# Reading a nanobody's interface with ribosomal protein bL21

The target is bL21, a protein of the bacterial large ribosomal subunit: MYAIVSIGGQQFKVEKERKIFVNRLKAKEGSTVDFDQVLMIDNDGEVKIGTPVIEGAKVTAKVLSHLKGDKVIVFKKKRRKGYRKKNGHRQYLSQIQIENIEG

The starting binder is a 122-residue nanobody: QVQLQESGGGLVQAGGSLRLSCAASGTSDSVFLMGWYRQAPGKERELVASILSDGRINYADSVKGRFTISRDNAKNTVYLQMNSLKPEDTAVYYCAVMYEIVDEPGRAALYWGQGTQVTVSS

Co-folded model of the target and the binder:
């Protein structure tokens, strides 16, 4: 069983127990969050597809940690990006673990 | 980058037929959904038909028996054959593609076409 869910403007293929990194969430570590922007669910051959969202579907996840992502360095920009600190555009991420897919 | 090229819309009399096509370029073999959605004036966008990479097909109830979705694996192209068209089928029709991003495990992408107008006159 898997779902396609939109989280933080990005789409993810998720399964129960899967750990993923998403854009920083406001919820505290250890808390549970719901995502209702579910675009598709494939339940072992039973497929539901949203228009574009499946009404009443949700993905439940536990917030494992909040972290500053690795530095996002845009190498394609300029050869003059030689700063030692290289604190370019940091992505603020949350690691979550998928607990349940309802729909 | 994925690019979608839609064609086949237009004006048709009730009872007529149209065939929409949408060619996806820049996609990988991990495309797991190709489909058609539509949006009539003043209404929300709705699913019309979809086809999964394993060949499973879904239709909206309002189009079953009249519309046929198909996929050309060699051209990475999805088609919508629309028969027995009714004025209520009038809408902008959008191609949609979902695929997994190979270099980012767990990430998916959804791309929409620009839309093609289908108008069914009575």
């Amino acid at each position: 069983m898997y779902a396609i869910v939109s989280i933080g403007g990005q789409q993810f293929k998720v399964e129960k127990e899967r750990k993923i990194f998403v854009n920083r969430l406001k919820a505290k570590e250890g808390s549970t969050v719901d995502f209702d922007q579910v675009l598709m669910i494939d339940n072992d051959g039973e497929v539901k597809i949203g228009t574009p969202v499946i009404e009443g579907a949700k993905v439940t996840a536990k917030v494992l940690s909040h972290l500053k992502g690795d530095k996002v360095i845009v190498f394609k920009k300029k050869r003059r990006k030689g700063y030692r600190k290289k604190n370019g555009h940091r992505q603020y991420l949350s690691q979550i673990q998928i607990e349940n897919i309802e729909g | 980058q994925v690019q979608l090229q839609e064609s086949g819309g237009g004006l048709v009399q009730a009872g007529g037929s149209l065939r929409l096509s949408c060619a996806a370029s820049g996609t990988s073999d991990s495309v797991f959904l190709m489909g058609w959605y539509r949006q009539a004036p003043g209404k929300e966008r709705e699913l019309v038909a979809s086809i999964l990479s394993d060949g499973r097909i879904n239709y909206a109830d309002s189009v079953k028996g009249r519309f046929t979705i198909s996929r050309d694996n060699a051209k990475n192209t999805v088609y919508l054959q629309m028969n027995s068209l009714k004025p209520e089928d009038t809408a902008v029709y959008y191609c949609a593609v979902m695929y997994e991003i190979v270099d980012e495990p767990g990430r998916a992408a959804l791309y929409w076409g620009q839309g093609t107008q289908v108008t069914v006159s009575s």

The site is mostly β-strand. The target's I4, M40 and I49 offer greasy surface, its Q11 and K13 form backbone hydrogen bonds with the nanobody's CDR3 loop, and its K13 and D42 form salt bridges with binder E100 and R56, respectively.

Every structure and binding outcome here is computed, not measured. Each step makes one swap in the parent, the best design so far. Residues are numbered sequentially, not by an antibody scheme.

## 1. R to F at position 107

Does this CDR3 swap weaken binding?

Prediction: Yes, it binds more weakly.

Binder R107 lies against target Q10 and F12 and hydrogen-bonds to the backbone of Q11. Phenylalanine cannot donate that bond and may fit less well than a flexible arginine, though the variant has no reliable pose to check.

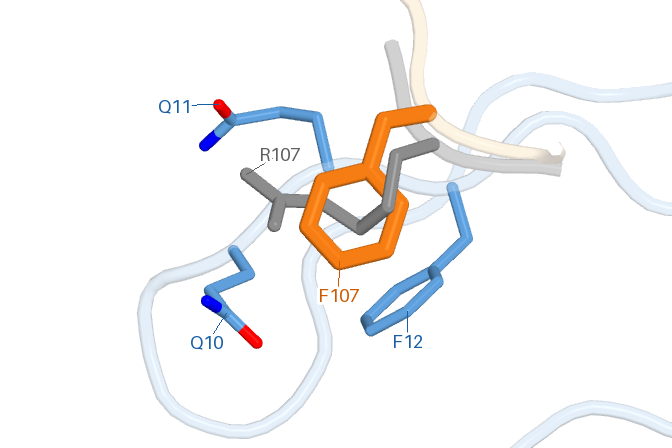
R to F at 107 near target Q10, Q11 and F12, with the old side chain gray, the new one orange and the target blue. Here and below, any dashes link polar atoms that lie close in one sampled model; the description keeps to bonds found in a majority of the models.

## 2. R to K at position 56

Is this CDR2 swap's effect on affinity positive, negative or null?

Prediction: Negative.

Binder R56 forms a salt bridge with target D42 and touches G45. Lysine keeps the charge, yet its pose is uncertain. Arginine's longer reach and forked tip probably matter too.

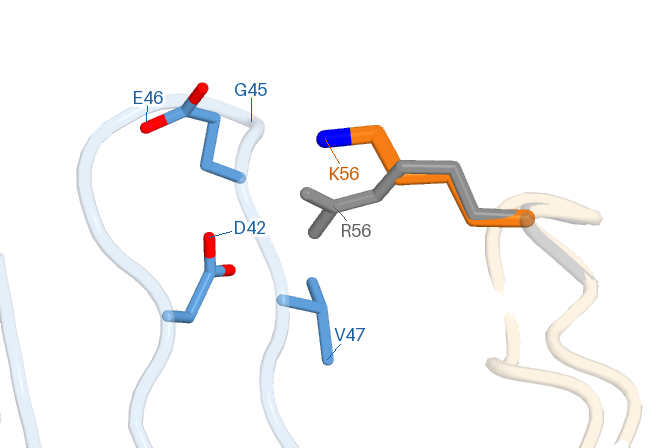
R to K at 56, overlaid on the parent's pose, near target D42 and G45.

## 3. S to D at position 50

Does this CDR2 variant gain or lose affinity?

Prediction: It loses affinity.

Binder S50 only grazes target I49. The variant cannot be placed confidently, but holding a water-loving carboxylate beside an isoleucine is likely to be costly.

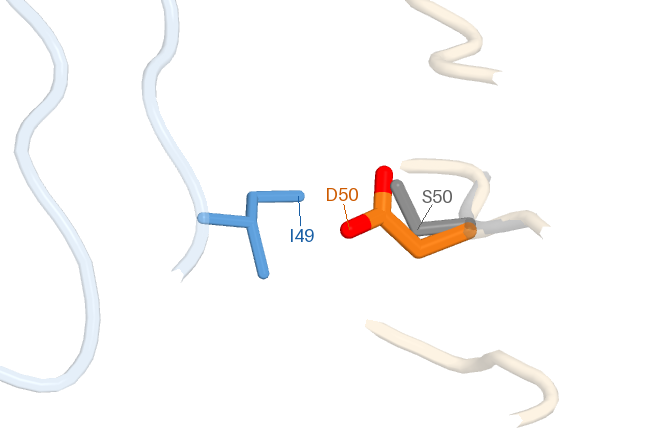
S to D at 50, overlaid on the parent's pose, beside target I49.

## 4. R to P at position 107

What does proline here do to affinity?

Prediction: Lowers it sharply.

No dependable pose emerges. Proline lacks arginine's reach toward target Q10 and F12, and its ring may distort the loop between binder G106 and A108, which both hydrogen-bond to the target's backbone.

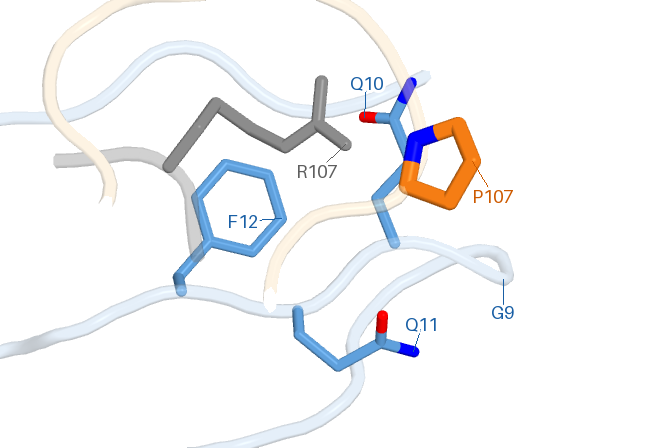
R to P at 107, overlaid on the parent's pose, near target Q10, Q11 and F12.

## 5. N to V at position 58

Should this CDR2 variant bind worse than the parent?

Prediction: No, it should bind better.

Binder N58 hardly reaches target V47, whereas valine nestles against both V47 and I49. Matching greasy surfaces seems to outweigh two losses elsewhere: binder L33 loosens from target I49, and binder R107 drops its hydrogen bond to target Q11. This variant becomes the parent.

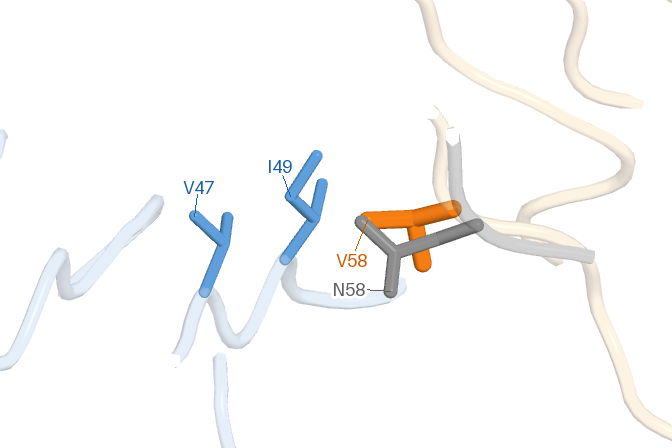
N to V at 58 beside target V47 and I49.

## 6. R to N at position 107

What outcome would you anticipate from asparagine here?

Prediction: A decline in binding.

The shorter side chain keeps target F12 but lets go of Q10. Binder L33 and Y37 gain contact with target I49 and T51, respectively, but apparently not enough to compensate.

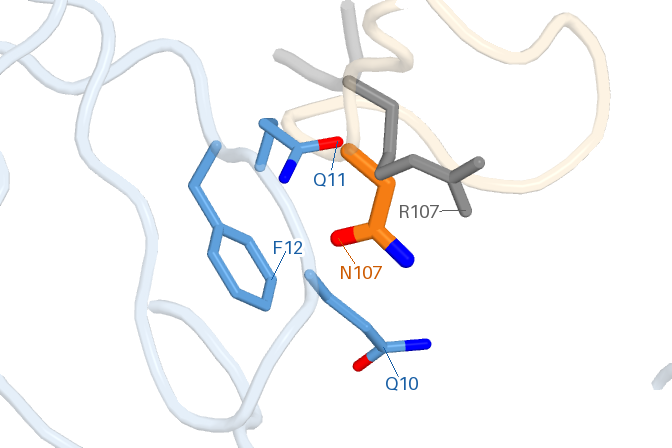
R to N at 107 near target Q10, Q11 and F12.

## 7. F to Y at position 32

Does this CDR1 swap make a weaker binder?

Prediction: Yes, weaker.

Binder F32 rests against target I4. Tyrosine adds just a hydroxyl, which may be crowded or lack a partner on this greasy surface. The new pose is too uncertain to tell.

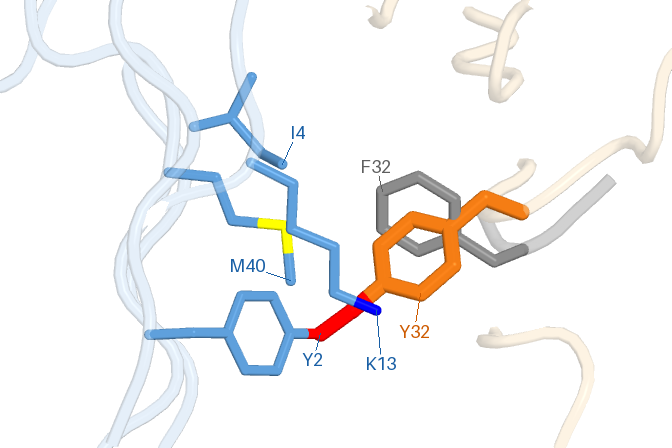
F to Y at 32 near target Y2, I4, K13 and M40.

## 8. L to T at position 52

Is the effect of this CDR2 swap positive, negative or null?

Prediction: Negative for affinity.

Binder L52 leans on target M40. Threonine is shorter and more polar, so it probably covers the methionine less well, though there is no trustworthy pose to show this.

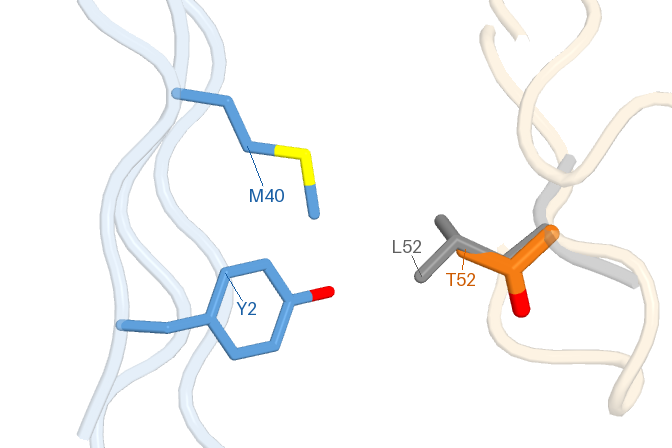
L to T at 52, overlaid on the parent's pose, near target Y2 and M40.

## 9. R to P at position 107

With binder V58 in place, does the proline variant gain or lose affinity?

Prediction: It loses a great deal.

The parent's R107 still lies along target Q10 and F12, and the variant again lacks a convincing pose. Arginine's hydrogen bond to target Q11 is already gone, which points to lost packing or loop strain as the cause.

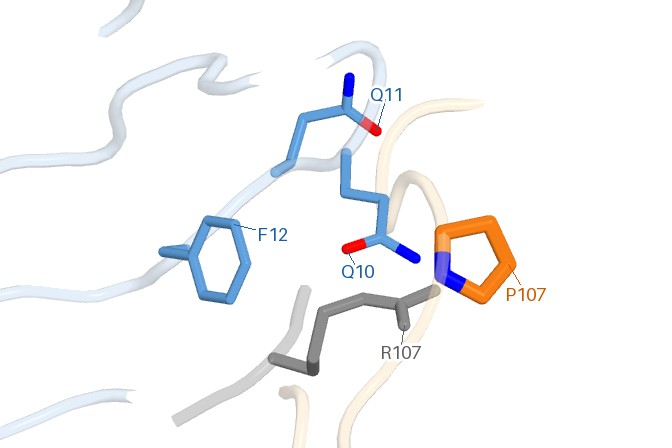
R to P at 107, overlaid on the parent's pose, beside target Q10, Q11 and F12.

## 10. S to V at position 50

What does valine here do to affinity?

Prediction: Raises it.

Valine turns serine's glancing touch on target I49 into firm contact, and binder F32 picks up target Y2. Together with step 3, this suggests that position 50 suits a nonpolar side chain. The swap is carried forward.

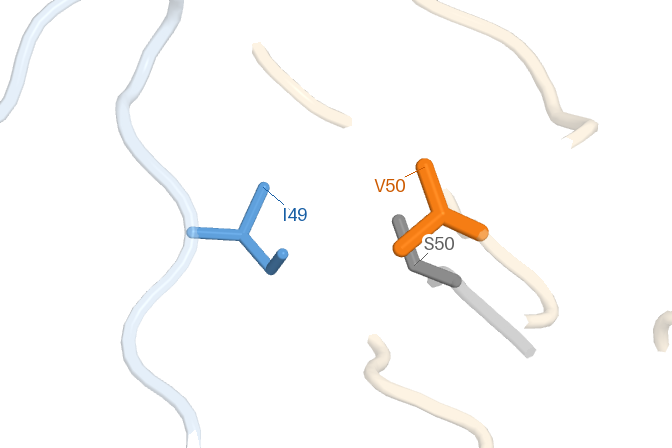
S to V at 50 beside target I49.

## 11. L to R at position 33

Should this CDR1 variant bind worse than the parent?

Prediction: No, about the same.

Binder L33 now only brushes target M40 and I49. Arginine settles against I49, plausibly using its hydrocarbon stem, but the added contact brings no clear benefit. The parent keeps leucine.

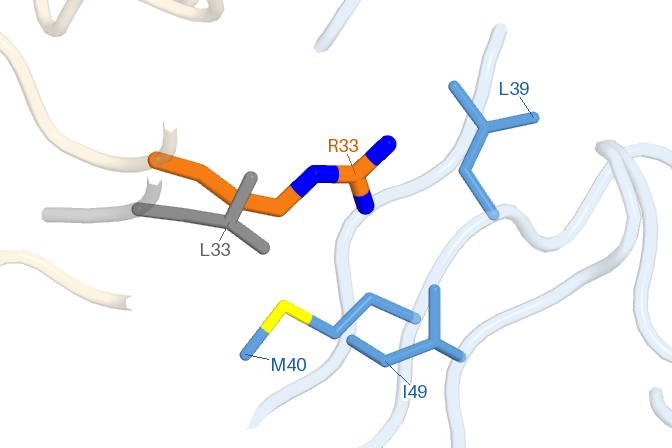
L to R at 33 near target L39, M40 and I49.

## 12. A to M at position 108

What would you expect from this CDR3 swap?

Prediction: An improvement in binding.

Binder A108 touches target Q11 and shares a backbone hydrogen bond with it. Methionine keeps both and extends to target I4, F12 and K13, apparently filling space that alanine leaves empty. Binder P105 also gains a hydrogen bond from its backbone to target R18. This is the new parent.

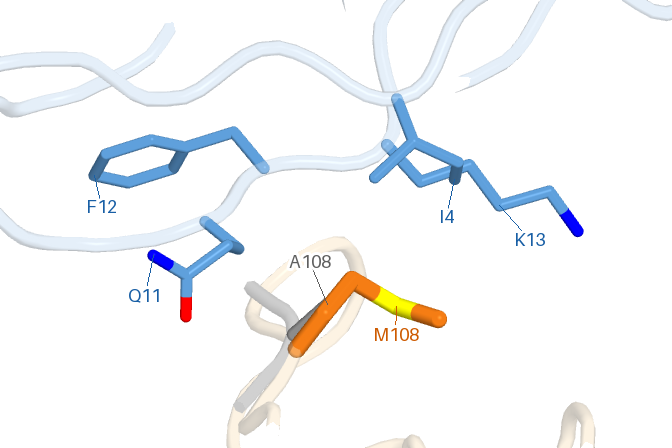
A to M at 108 among target I4, Q11, F12 and K13.

## 13. M to S at position 108

Does serine here weaken binding?

Prediction: Yes, by a wide margin.

Serine retains the contact and backbone bond with target Q11 but gives up I4, F12 and K13, and binder P105 loses its bond to target R18. Backbone pairing alone seems unable to replace methionine's packing.

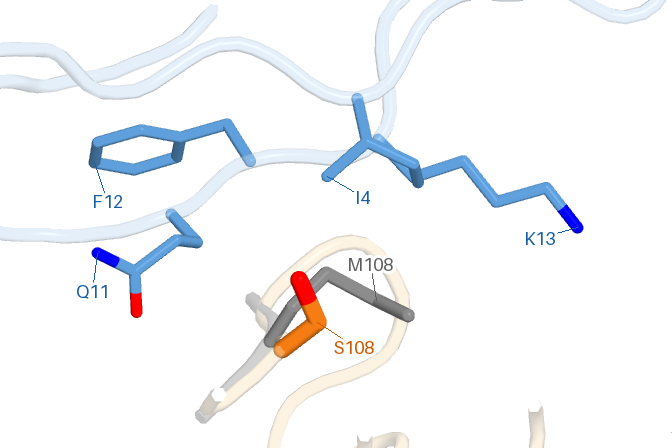
M to S at 108 near target I4, Q11, F12 and K13.

## 14. L to R at position 110

Is this CDR3 swap positive, negative or null for affinity?

Prediction: Null, or close to it.

Leucine and arginine both merely skim target Q11 and L39, probably leaving room for a charge. Binder L52 slips off target V47 at no evident cost. The parent stays.

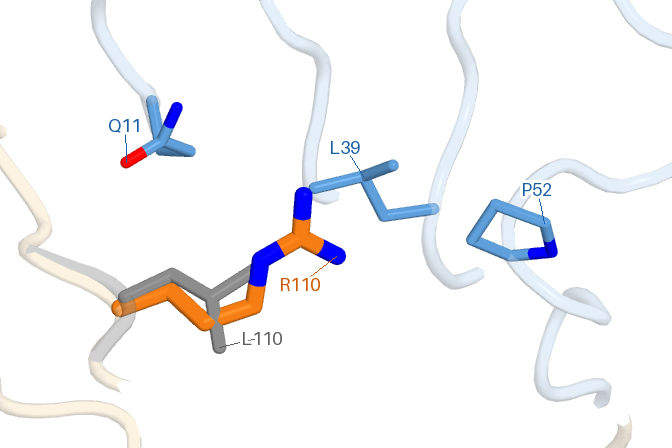
L to R at 110 near target Q11, L39 and P52.

## 15. V to D at position 58

Does this variant gain or lose affinity?

Prediction: It loses affinity.

Valine's snug contact with target V47 and I49 fades to a light touch, and binder L52 also leaves target V47. Like the original asparagine, aspartate seems too polar for this patch.

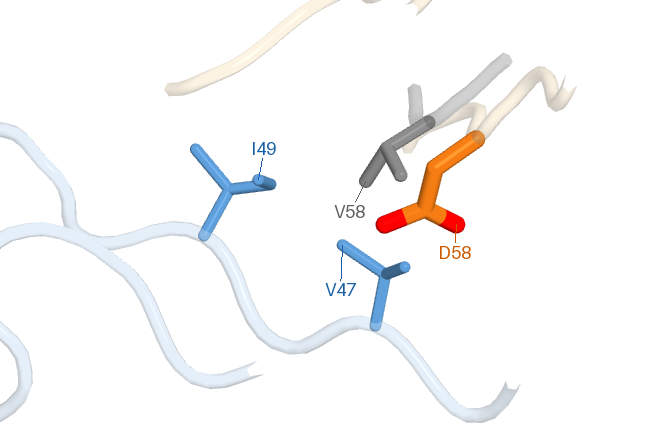
V to D at 58 beside target V47 and I49.

## 16. M to F at position 108

What does phenylalanine here do to affinity?

Prediction: Lowers it greatly.

The ring keeps target I4, Q11, K13 and the backbone bond, but misses F12. Elsewhere, binder E100 loses its salt bridge to target K13, binder P105 its bond to target R18, and binder L52 its contact with target V47. A rigid ring may shift the loop where methionine bends to fit.

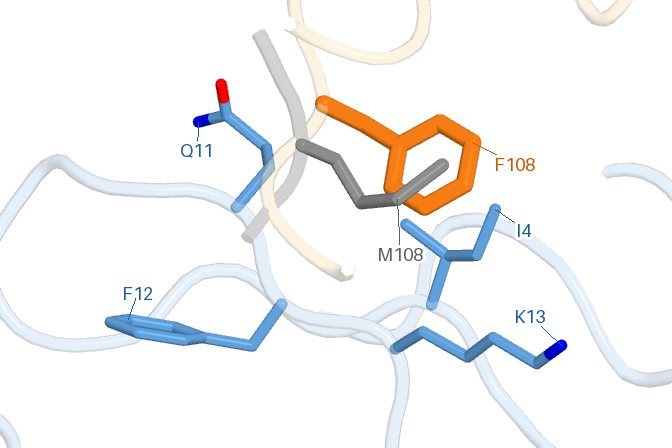
M to F at 108 among target I4, Q11, F12 and K13.

## 17. R to D at position 56

Should this variant bind worse than the parent?

Prediction: Yes, far worse.

The parent's R56 pairs with target D42 and hydrogen-bonds to the backbone of G45. Aspartate makes no lasting contact, likely because it is short and repelled by D42. The links from binder E100 to target K13 and from binder P105 to target R18 also disappear.

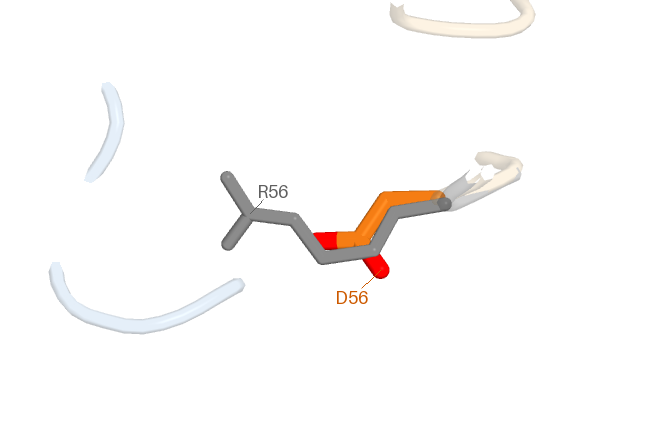
R to D at 56, with the parent overlaid on the new pose and no target residue close enough to draw.

## 18. L to G at position 110

What would you anticipate from removing this side chain?

Prediction: Essentially no change in binding.

Glycine loses leucine's faint contact with target L39 and still grazes Q11. Binder L52 and P105 also release target V47 and R18, respectively, so those contacts may be dispensable. The parent is retained.

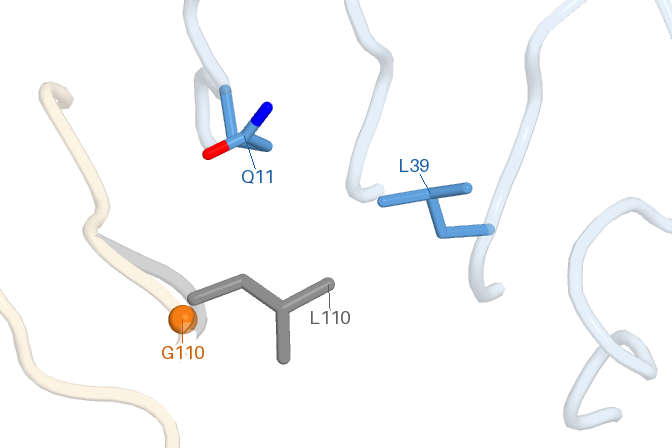
L to G at 110 near target Q11 and L39.

## The resulting design

The best design comes from step 12 and carries N to V at position 58, S to V at position 50 and A to M at position 108. It is predicted to bind far better than the starting nanobody, with moderate confidence in the modelled interface.

Its sequence is: QVQLQESGGGLVQAGGSLRLSCAASGTSDSVFLMGWYRQAPGKERELVAVILSDGRIVYADSVKGRFTISRDNAKNTVYLQMNSLKPEDTAVYYCAVMYEIVDEPGRMALYWGQGTQVTVSS

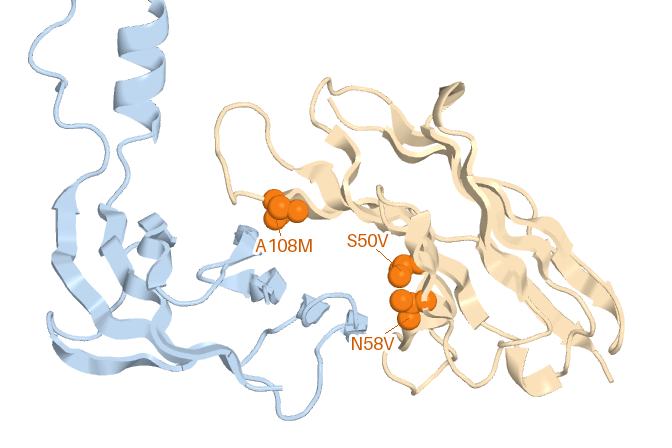
The final complex, with the target pale blue, the binder pale orange and the side chains that differ from the start as orange spheres.

## What this target wants

The predictions favor nonpolar cover for the target's greasy strands: valines at binder positions 50 and 58 against target I49 and V47, leucine at 52 against target M40, and phenylalanine at 32 against target Y2, I4 and M40.

In CDR3, they favor a long, flexible, nonpolar side chain at 108. Methionine reaches target I4, Q11, F12 and K13 while keeping the backbone pairing, and outperforms both the smaller residues and the aromatic ring tried.

They also favor two arginines: binder R56 facing target D42, and binder R107 along target Q10 and F12. Binder E100 supplies a salt bridge to target K13, though no swap tests it directly. Binder positions 33 and 110 tolerate the changes tried.

The models argue against aspartate at binder positions 50, 56 and 58, proline at 107, and added hydroxyls at 32 and 52. Even lysine at 56 is predicted to weaken binding, so a matching charge needs a matching shape.